# Mutational analysis of a minibinder against chorismate lyase

The target is chorismate lyase from *Pseudoalteromonas*.

Target sequence: MIVLKHPLSIDFSWQSSLSELSVPAALKPVLSDTGSLTERLKQKSADFKVVVLNEQPITAKLWGETAHDYICREVLLYCDEVVQVYAQSWISIPACEKGVEQLGDTPLGEVLFQNELWQRSELEMAEVESREELAQLLKRSDITRMPIFARRRIFSQSEAHVMVCEVFLPEVLDAA

Starting minibinder: MSFDFSKLSGRNRKYRGSMVALLVIAERRGFSEEEFLDLVDERIEKFDPETRREYRELFREAYREFKANQ

The predicted pose of the binder on its target:
Amino acid sequence: MIVLKHPLSIDFSWQSSLSELSVPAALKPVLSDTGSLTERLKQKSADFKVVVLNEQPITAKLWGETAHDYICREVLLYCDEVVQVYAQSWISIPACEKGVEQLGDTPLGEVLFQNELWQRSELEMAEVESREELAQLLKRSDITRMPIFARRRIFSQSEAHVMVCEVFLPEVLDAA
Amino acid sequence: MSFDFSKLSGRNRKYRGSMVALLVIAERRGFSEEEFLDLVDERIEKFDPETRREYRELFREAYREFKANQ
């Protein structure tokens, strides 16, 4: 048993193409869907729920060479009481000033996808490299024995930006 | 700018991250308590009046604790 440090590491080998990942065919449409994951999960479930695990201030060089101040939010996304996704949102302070950081457990997708002023980067994908942390967080040893995949992208508006990383659990493929 | 956010009360963990975000904005902008509460009022506008009063007081306490630990 290890002591979990939050946020969990997402320092994976990020790629702009699925060609170098052995992604199951059923998962490819989910990983490459450029639309709102929140909307996708709501459409397949009767009861969609966000559980906030952690929110903390972090100064980091998330990408590029400039350090920025962020609020990092970790969440679990549930469909009908079954966890589907572990996600991190890295919300720059200018993005917080635009109201992207919402009180409580309101999904960021409702804010970011409903406003055309937010530009979206292309998706990057990776195989998760630290499944043991995720397994311990979820109390699920089974996920250490299977490949788990993640995606990330950046939403930006002037100097404001939000990076969203989503780690997909096997249940994301369960039928509605 | 350097904040010791570990000194904030943890009594309402549901809103700790939101408190941190609004306090960071207030510090960067040089907000007084009144200006900070104006920002809070914008963010809680969607709630019913009793809930707004509860959250506003919670955030006021957080601001005061933060300033007392500067």
């Amino acid at each position: 048993m290890i002591v979990l440090k939050h946020p969990l590491s997402i320092d994976f080998s990020w790629q702009s193409s699925l060609s170098e990942l052995s992604v199951p065919a059923a998962l490819k449409p989910v990983l490459s869907d450029t639309g709102s994951l929140t909307e996708r999960l709501k459409q397949k479930s009767a009861d969609f729920k966000v559980v906030v695990l952690n929110e903390q201030p972090i100064t980091a060089k998330l990408w590029g060479e400039t350090a920025h101040d962020y609020i990092c939010r970790e969440v679990l996304l549930y469909c009908d009481e079954v966890v589907q996704v572990y996600a991190q949102s890295w919300i720059s302070i200018p993005a917080c000033e635009k109201g992207v950081e919402q009180l409580g457990d309101t999904p960021l997708g409702e804010v970011l996808f409903q406003n055309e002023l937010w530009q979206r980067s292309e998706l990057e994908m990776a195989e998760v490299e630290s499944r043991e942390e995720l397994a311990q967080l979820l109390k699920r040893s089974d996920i250490t024995r299977m490949p788990i995949f993640a995606r990330r992208r950046i939403f930006s508006q002037s100097e404001a930006h939000v990076m969203v990383c989503e780690v997909f659990l096997p249940e994301v493929l369960d039928a509605a | 700018m350097s904040f010791d956010f570990s000194k904030l009360s943890g009594r309402n963990r549901k809103y700790r991250g939101s408190m941190v975000a609004l306090l960071v904005i207030a510090e960067r902008r040089g907000f007084s308590e009144e200006e900070f509460l104006d920002l809070v009022d914008e963010r809680i506008e969607k709630f019913d009046p009793e809930t707004r009063r509860e959250y506003r007081e919670l955030f006021r306490e957080a601001y005061r604790e933060f300033k007392a630990n500067q």

All structures and binding outcomes here are predictions drawn from modeled interfaces, not measurements.

## 1. S18K/R43K

This variant is predicted to be harmful relative to the starting design, the initial parent. In the parent, Ser18 lies against the target's Leu103, and Arg43 hydrogen-bonds to the target's Cys96 backbone. The variant cannot be placed reliably, but lysine may crowd position 18 or poorly replace arginine's branched donor group.

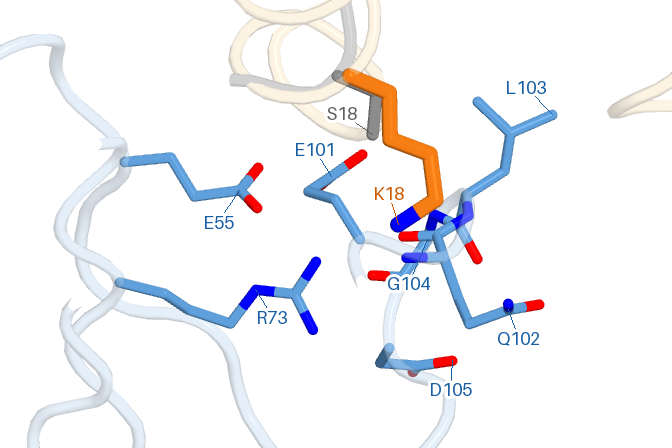
S18K overlaid on the parent's pose near target Glu55, Glu101 and Leu103, with the old side chain gray, the new orange and target residues blue. In every panel, a dashed line is a polar contact in that particular model; the text goes by what most predictions agree on, which may be fewer bonds.

## 2. F5W/S18D/I25F

These mutations are computed to be unfavorable, and the binding mode becomes uncertain. Phe5, in the binder's first helix, originally meets target Pro57, while Ile25, in the second, covers target Cys96 and Glu97. Larger rings may fit badly, and Asp18 would bring negative charge near the target's glutamates.

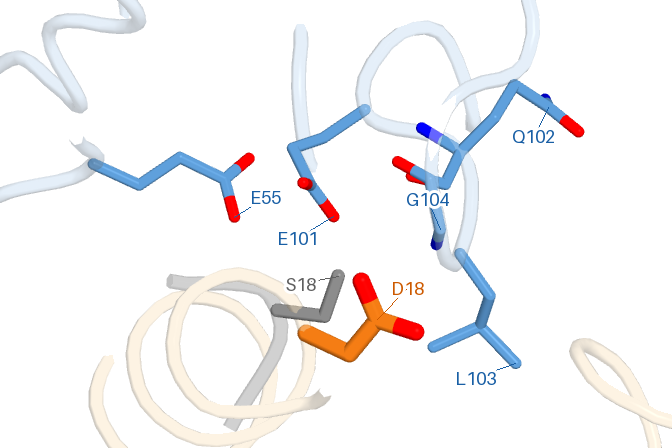
S18D superimposed on the parent's pose, with target Glu55, Glu101 and Leu103.

## 3. R28P/R29H/I44L

The prediction for this trio is harmful, with no dependable placement. The parent's Arg28 forms a salt bridge with target Asp69 and touches target Ile93; proline removes the charge and probably distorts the second helix. Binder Arg29 only grazed target Glu97, and binder Ile44 contacted target Leu103.

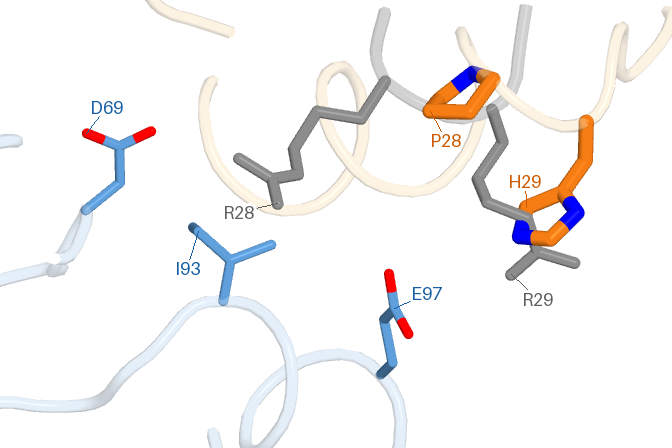
R28P/R29H with target Asp69, Ile93 and Glu97.

## 4. G17N/I25K

G17N/I25K is computed to be unfavorable. The backbone of binder Gly17 hydrogen-bonds to target Glu55, a close approach that may leave little room for a side chain. Lys25 also replaces a nonpolar contact with a charged group. Without a credible complex, both explanations remain tentative.

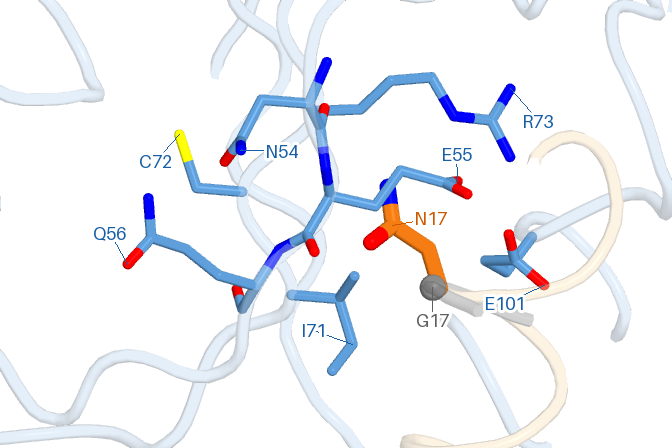
G17N overlaid on the parent's pose beside target Glu55, Ile71 and Arg73.

## 5. I25L/R43L

Introducing these leucines is predicted to be harmful, leaving the docking unresolved. The binder's Leu43, in the third helix, lacks the side-chain donor that reached the target's Cys96 backbone. Leu25 stays hydrophobic but branches differently from isoleucine.

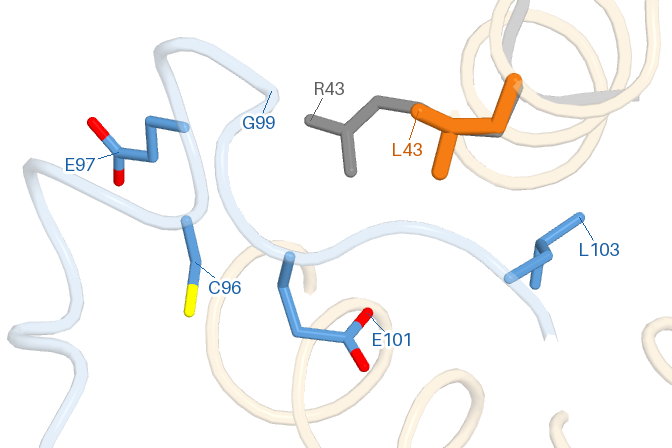
R43L laid onto the parent's pose near target Cys96, Glu97 and Glu101.

## 6. F5H/R43F

This pair is computed to be unfavorable and yields no trustworthy pose. Phenylalanine cannot supply binder Arg43's hydrogen bond, and histidine offers target Pro57 a smaller, more polar ring than binder Phe5 did. Either could matter.

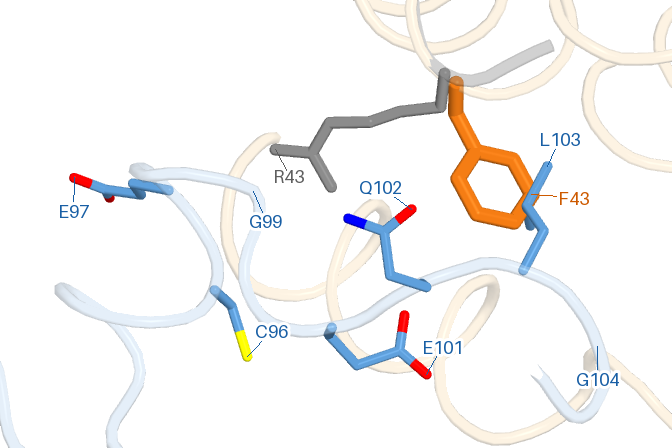
R43F superimposed on the parent's pose, with target Cys96, Glu101 and Leu103.

## 7. S6N/R13P/V24I

Together these mutations are predicted to be helpful, and the variant becomes the parent. Binder Ile24 keeps valine's contact with target Ile93, Pro13 brushes target Glu55, and Asn6 has no stable partner. Binder Lys14 gains a salt bridge to target Asp105, while binder Ala21 and Ile44 lose contacts with target Glu101 and Leu103, respectively. Proline may stiffen the binder's loop usefully, although its contribution is not isolated.

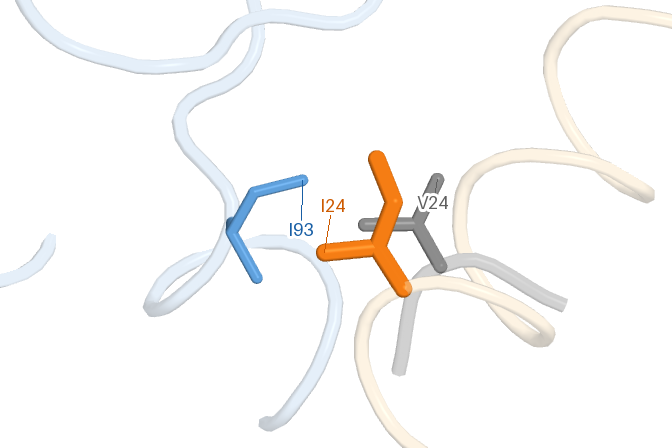
V24I beside target Ile93.

## 8. S18T/I25A

The computed effect is unfavorable. Binder Thr18 preserves the parent serine's hydrogen bonds to target Glu55 and contact with target Leu103, but the shorter Ala25 no longer reaches target Cys96. Binder Arg28 switches its salt bridge from target Asp69 to Glu97, binder Arg29 loses its own bridge to Glu97, and binder Arg43 gains contact with Leu103. Reduced packing at position 25 plausibly drives the rearrangement.

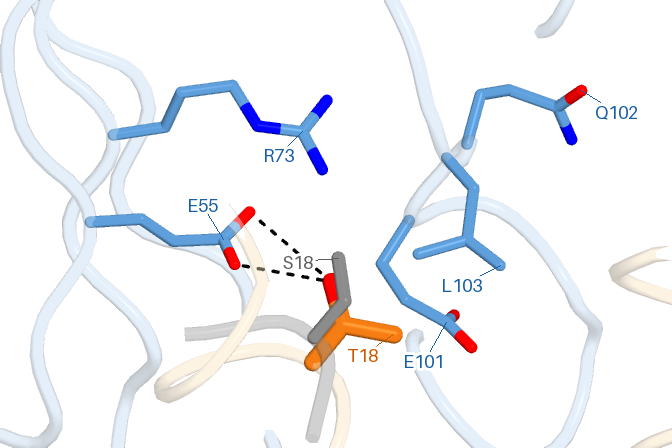
S18T with target Glu55, Glu101 and Leu103.

## 9. G17E/R43N

This variant is predicted to be severely harmful and has no reliable binding mode. Binder Glu17 would put bulk and like charge beside target Glu55. The short, neutral Asn43 cannot reproduce the parent arginine's salt bridge to target Glu101 and may not reach the target's Cys96 backbone.

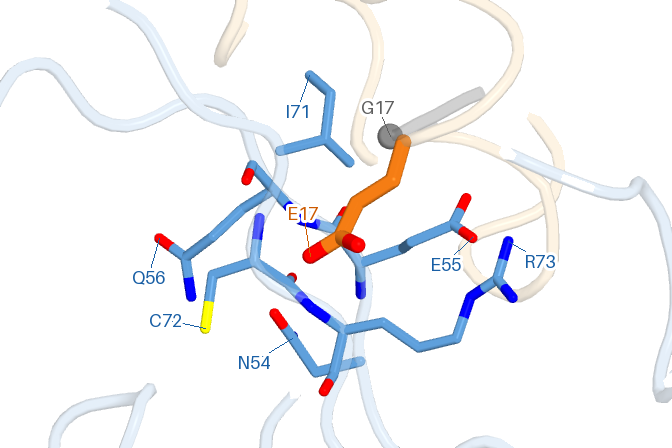
G17E overlaid on the parent's pose near target Glu55, Ile71 and Arg73.

## 10. S18H/R28Y/K46V

These changes are computed to be unfavorable, with the complex poorly defined. Histidine may crowd binder position 18, and tyrosine cannot retain binder Arg28's salt bridge. Valine also removes the amine through which binder Lys46 hydrogen-bonded to the target's Thr106 and Leu103 backbone.

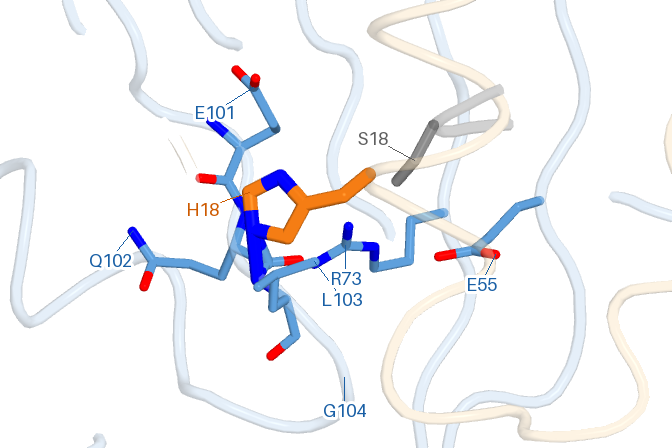
S18H beside target Glu55, Glu101 and Leu103.

## 11. K14R/V20I/Y55W

This combination is predicted to be helpful and is carried forward. Binder Arg14 retains the bridge to target Asp105 and settles against target Gly104, forming a backbone-to-backbone hydrogen bond. Binder Ile20 reaches target Ile71 as well as Pro57. In the binder's fourth helix, Trp55 engages target Leu103, which tyrosine only skimmed, while Phe59 loses that contact. Fuller nonpolar packing and the closer loop may both contribute.

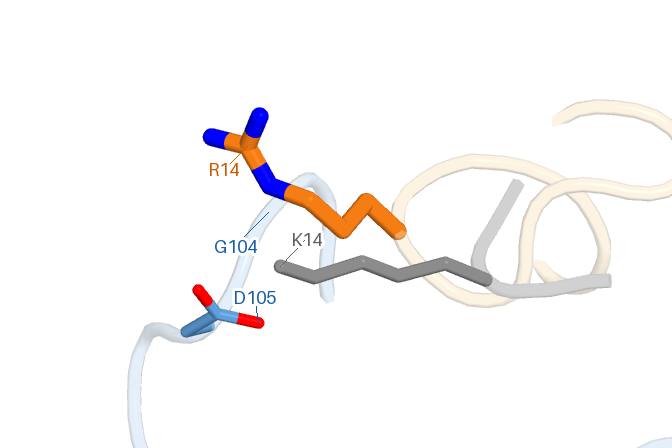
K14R with target Gly104 and Asp105, the old binder laid onto the new pose.

## 12. P13Y/R16H/F47V

The variant is computed to be strongly unfavorable and cannot be docked convincingly. In the parent, Pro13 rests against target Val52, Phe47 meets target Leu103, and Arg16 makes only marginal contact with target Glu55. Losing proline's rigidity or phenylalanine's broad surface could unsettle the binder's loops.

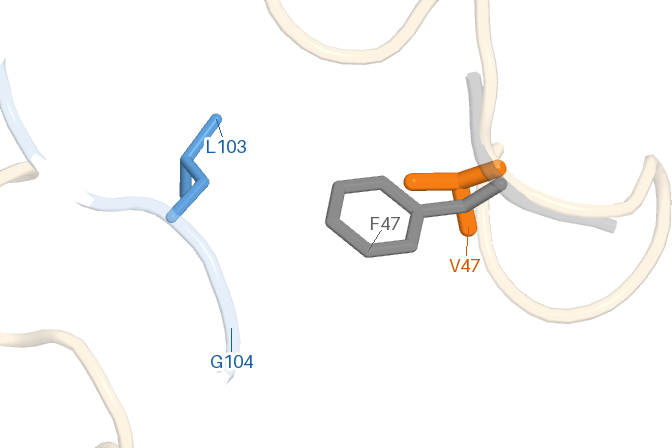
F47V overlaid on the parent's pose, with target Leu103 and Gly104.

## 13. F5I/R29K/I44D

A large harmful effect is predicted, and no dependable pose emerges. Binder Ile5 lacks the ring that faced target Pro57, and binder Asp44 introduces charge at the edge of the hydrophobic target Leu103. R29K, by contrast, conserves the charge that paired with target Glu97.

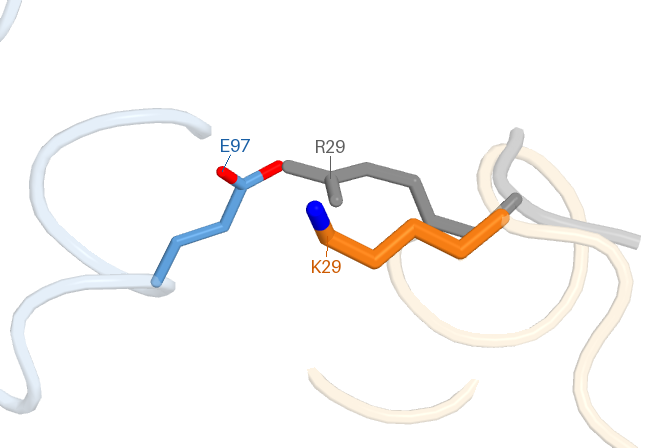
R29K near target Glu97.

## 14. S9T/S18A

S9T/S18A is computed to be favorable and supplies the next parent. Binder Ala18 touches target Glu101 as well as Leu103, whereas position 9 remains without a lasting contact. Binder Arg16 gains a hydrogen bond to the target's Glu55 backbone, and binder Arg43 gains packing against Glu101. A small nonpolar group at 18 may allow a snugger fit.

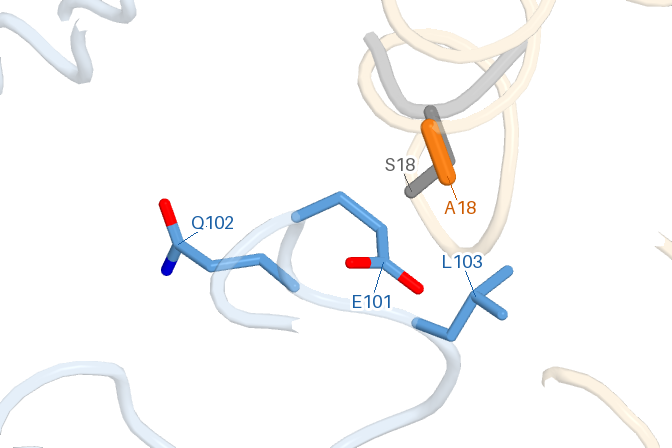
S18A with target Glu101, Gln102 and Leu103.

## 15. F5H/R16L

This pair is predicted to be very harmful. Binder His5 still meets target Pro57, but Leu16 loses arginine's hydrogen bond to target Glu55. The binder's Pro13 releases target Val52 and its Arg14 leaves target Gly104, although its Phe59 regains target Leu103. Displacement of this binder loop may explain the decline.

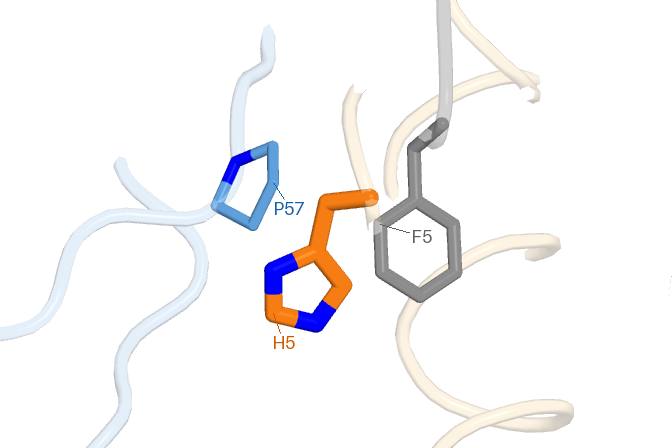
F5H beside target Pro57, the old binder laid onto the new pose.

## 16. R29K/P49A/N69A

These mutations are predicted to be harmless, scoring about level with the parent, which is retained. Binder Lys29 preserves the salt bridge to target Glu97, and binder positions 49 and 69 have no persistent contacts before or after. This tolerance suggests that F5I or I44D caused the decline in variant 13.

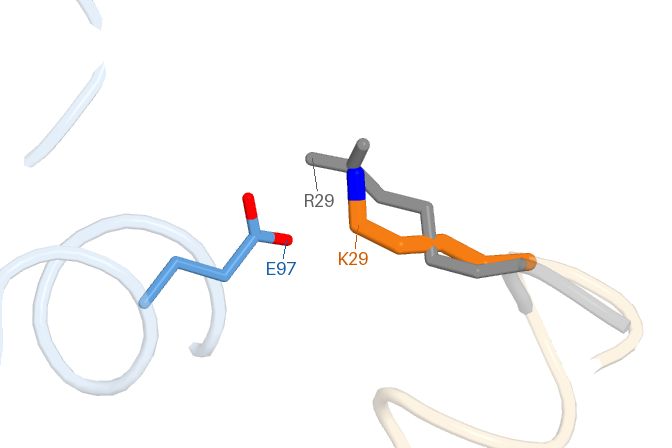
R29K with target Glu97.

## 17. F5L/R14E

The outcome is computed to be unfavorable. Binder Leu5 keeps only faint contact with target Pro57. Binder Glu14 holds the backbone bond to target Gly104 but loses arginine's interactions with target Asp105. Binder Arg16 trades its hydrogen bond to the target's Glu55 backbone for a salt bridge with that residue. The two mutations' effects cannot be separated.

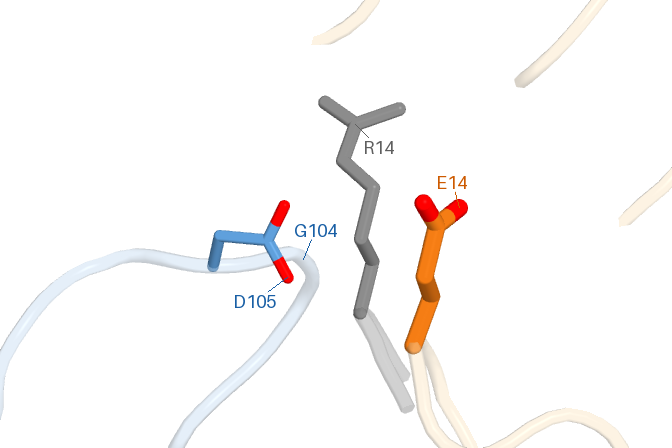
R14E near target Gly104 and Asp105.

## 18. R14D/R16G

This variant is predicted to be helpful and replaces the parent. Binder Asp14 keeps the backbone bond to target Gly104 without the Asp105 bridge, and Gly16 gives up arginine's bond to target Glu55. Binder Asn6 now hydrogen-bonds to the target's Asn54 and Glu55 backbone. Binder Pro13, Ile20 and Ala21 lose packing against target Val52, Pro57 and Ile71, respectively.

Removing the side chain at 16 may let the first helix approach the target's strand. Arginine is evidently dispensable at 14 and 16 here, which casts suspicion on the Phe5 mutations in variants 15 and 17.

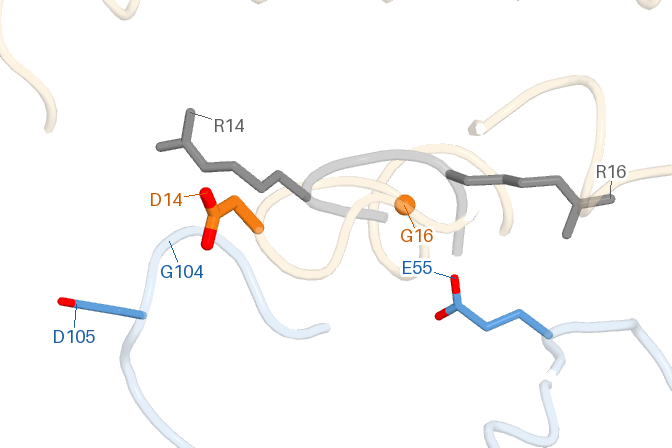
R14D/R16G with target Glu55, Gly104 and Asp105.

## Final design and interface preferences

Variant 18 is the best design, with a confidently modeled interface and predicted binding far better than the start's.

Final sequence: MSFDFNKLTGRNPDYGGAMIALLIIAERRGFSEEEFLDLVDERIEKFDPETRREWRELFREAYREFKANQ

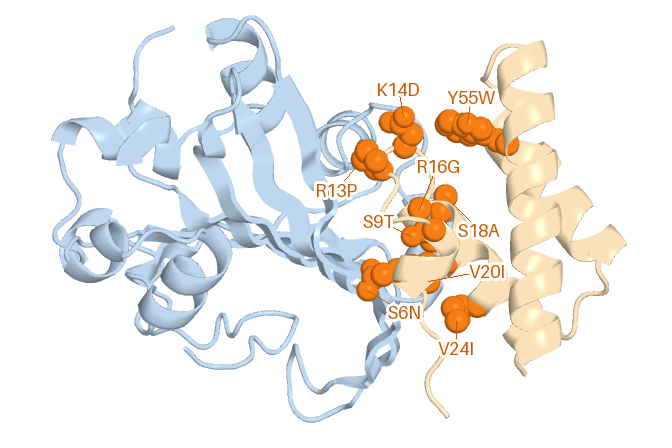
The final complex, with the target pale blue, the binder pale orange and side chains differing from the start as orange spheres.

The predictions favor nonpolar cover for the target's Pro57, Ile71, Cys96 and Leu103, supplied by binder Phe5, Ile20, Ile24, Ile25, Phe47 and Trp55. They favor small residues, Gly17 and Ala18, where the binder's second helix approaches the target. Positive charge suits the target's acidic Asp69, Glu97 and Glu101, paired respectively with binder Arg28, Arg29 (or lysine) and Arg43. Binder Asn6, Arg11 and the Pro13 backbone hydrogen-bond to the target's strands, while at position 14 the backbone bond to target Gly104 appears to matter more than charge.

The models discourage bulk at binder positions 17 and 18 and replacement of binder Phe5, Ile25, Arg28 or Arg43. Because every variant combines mutations, these preferences remain inferences from recurring patterns.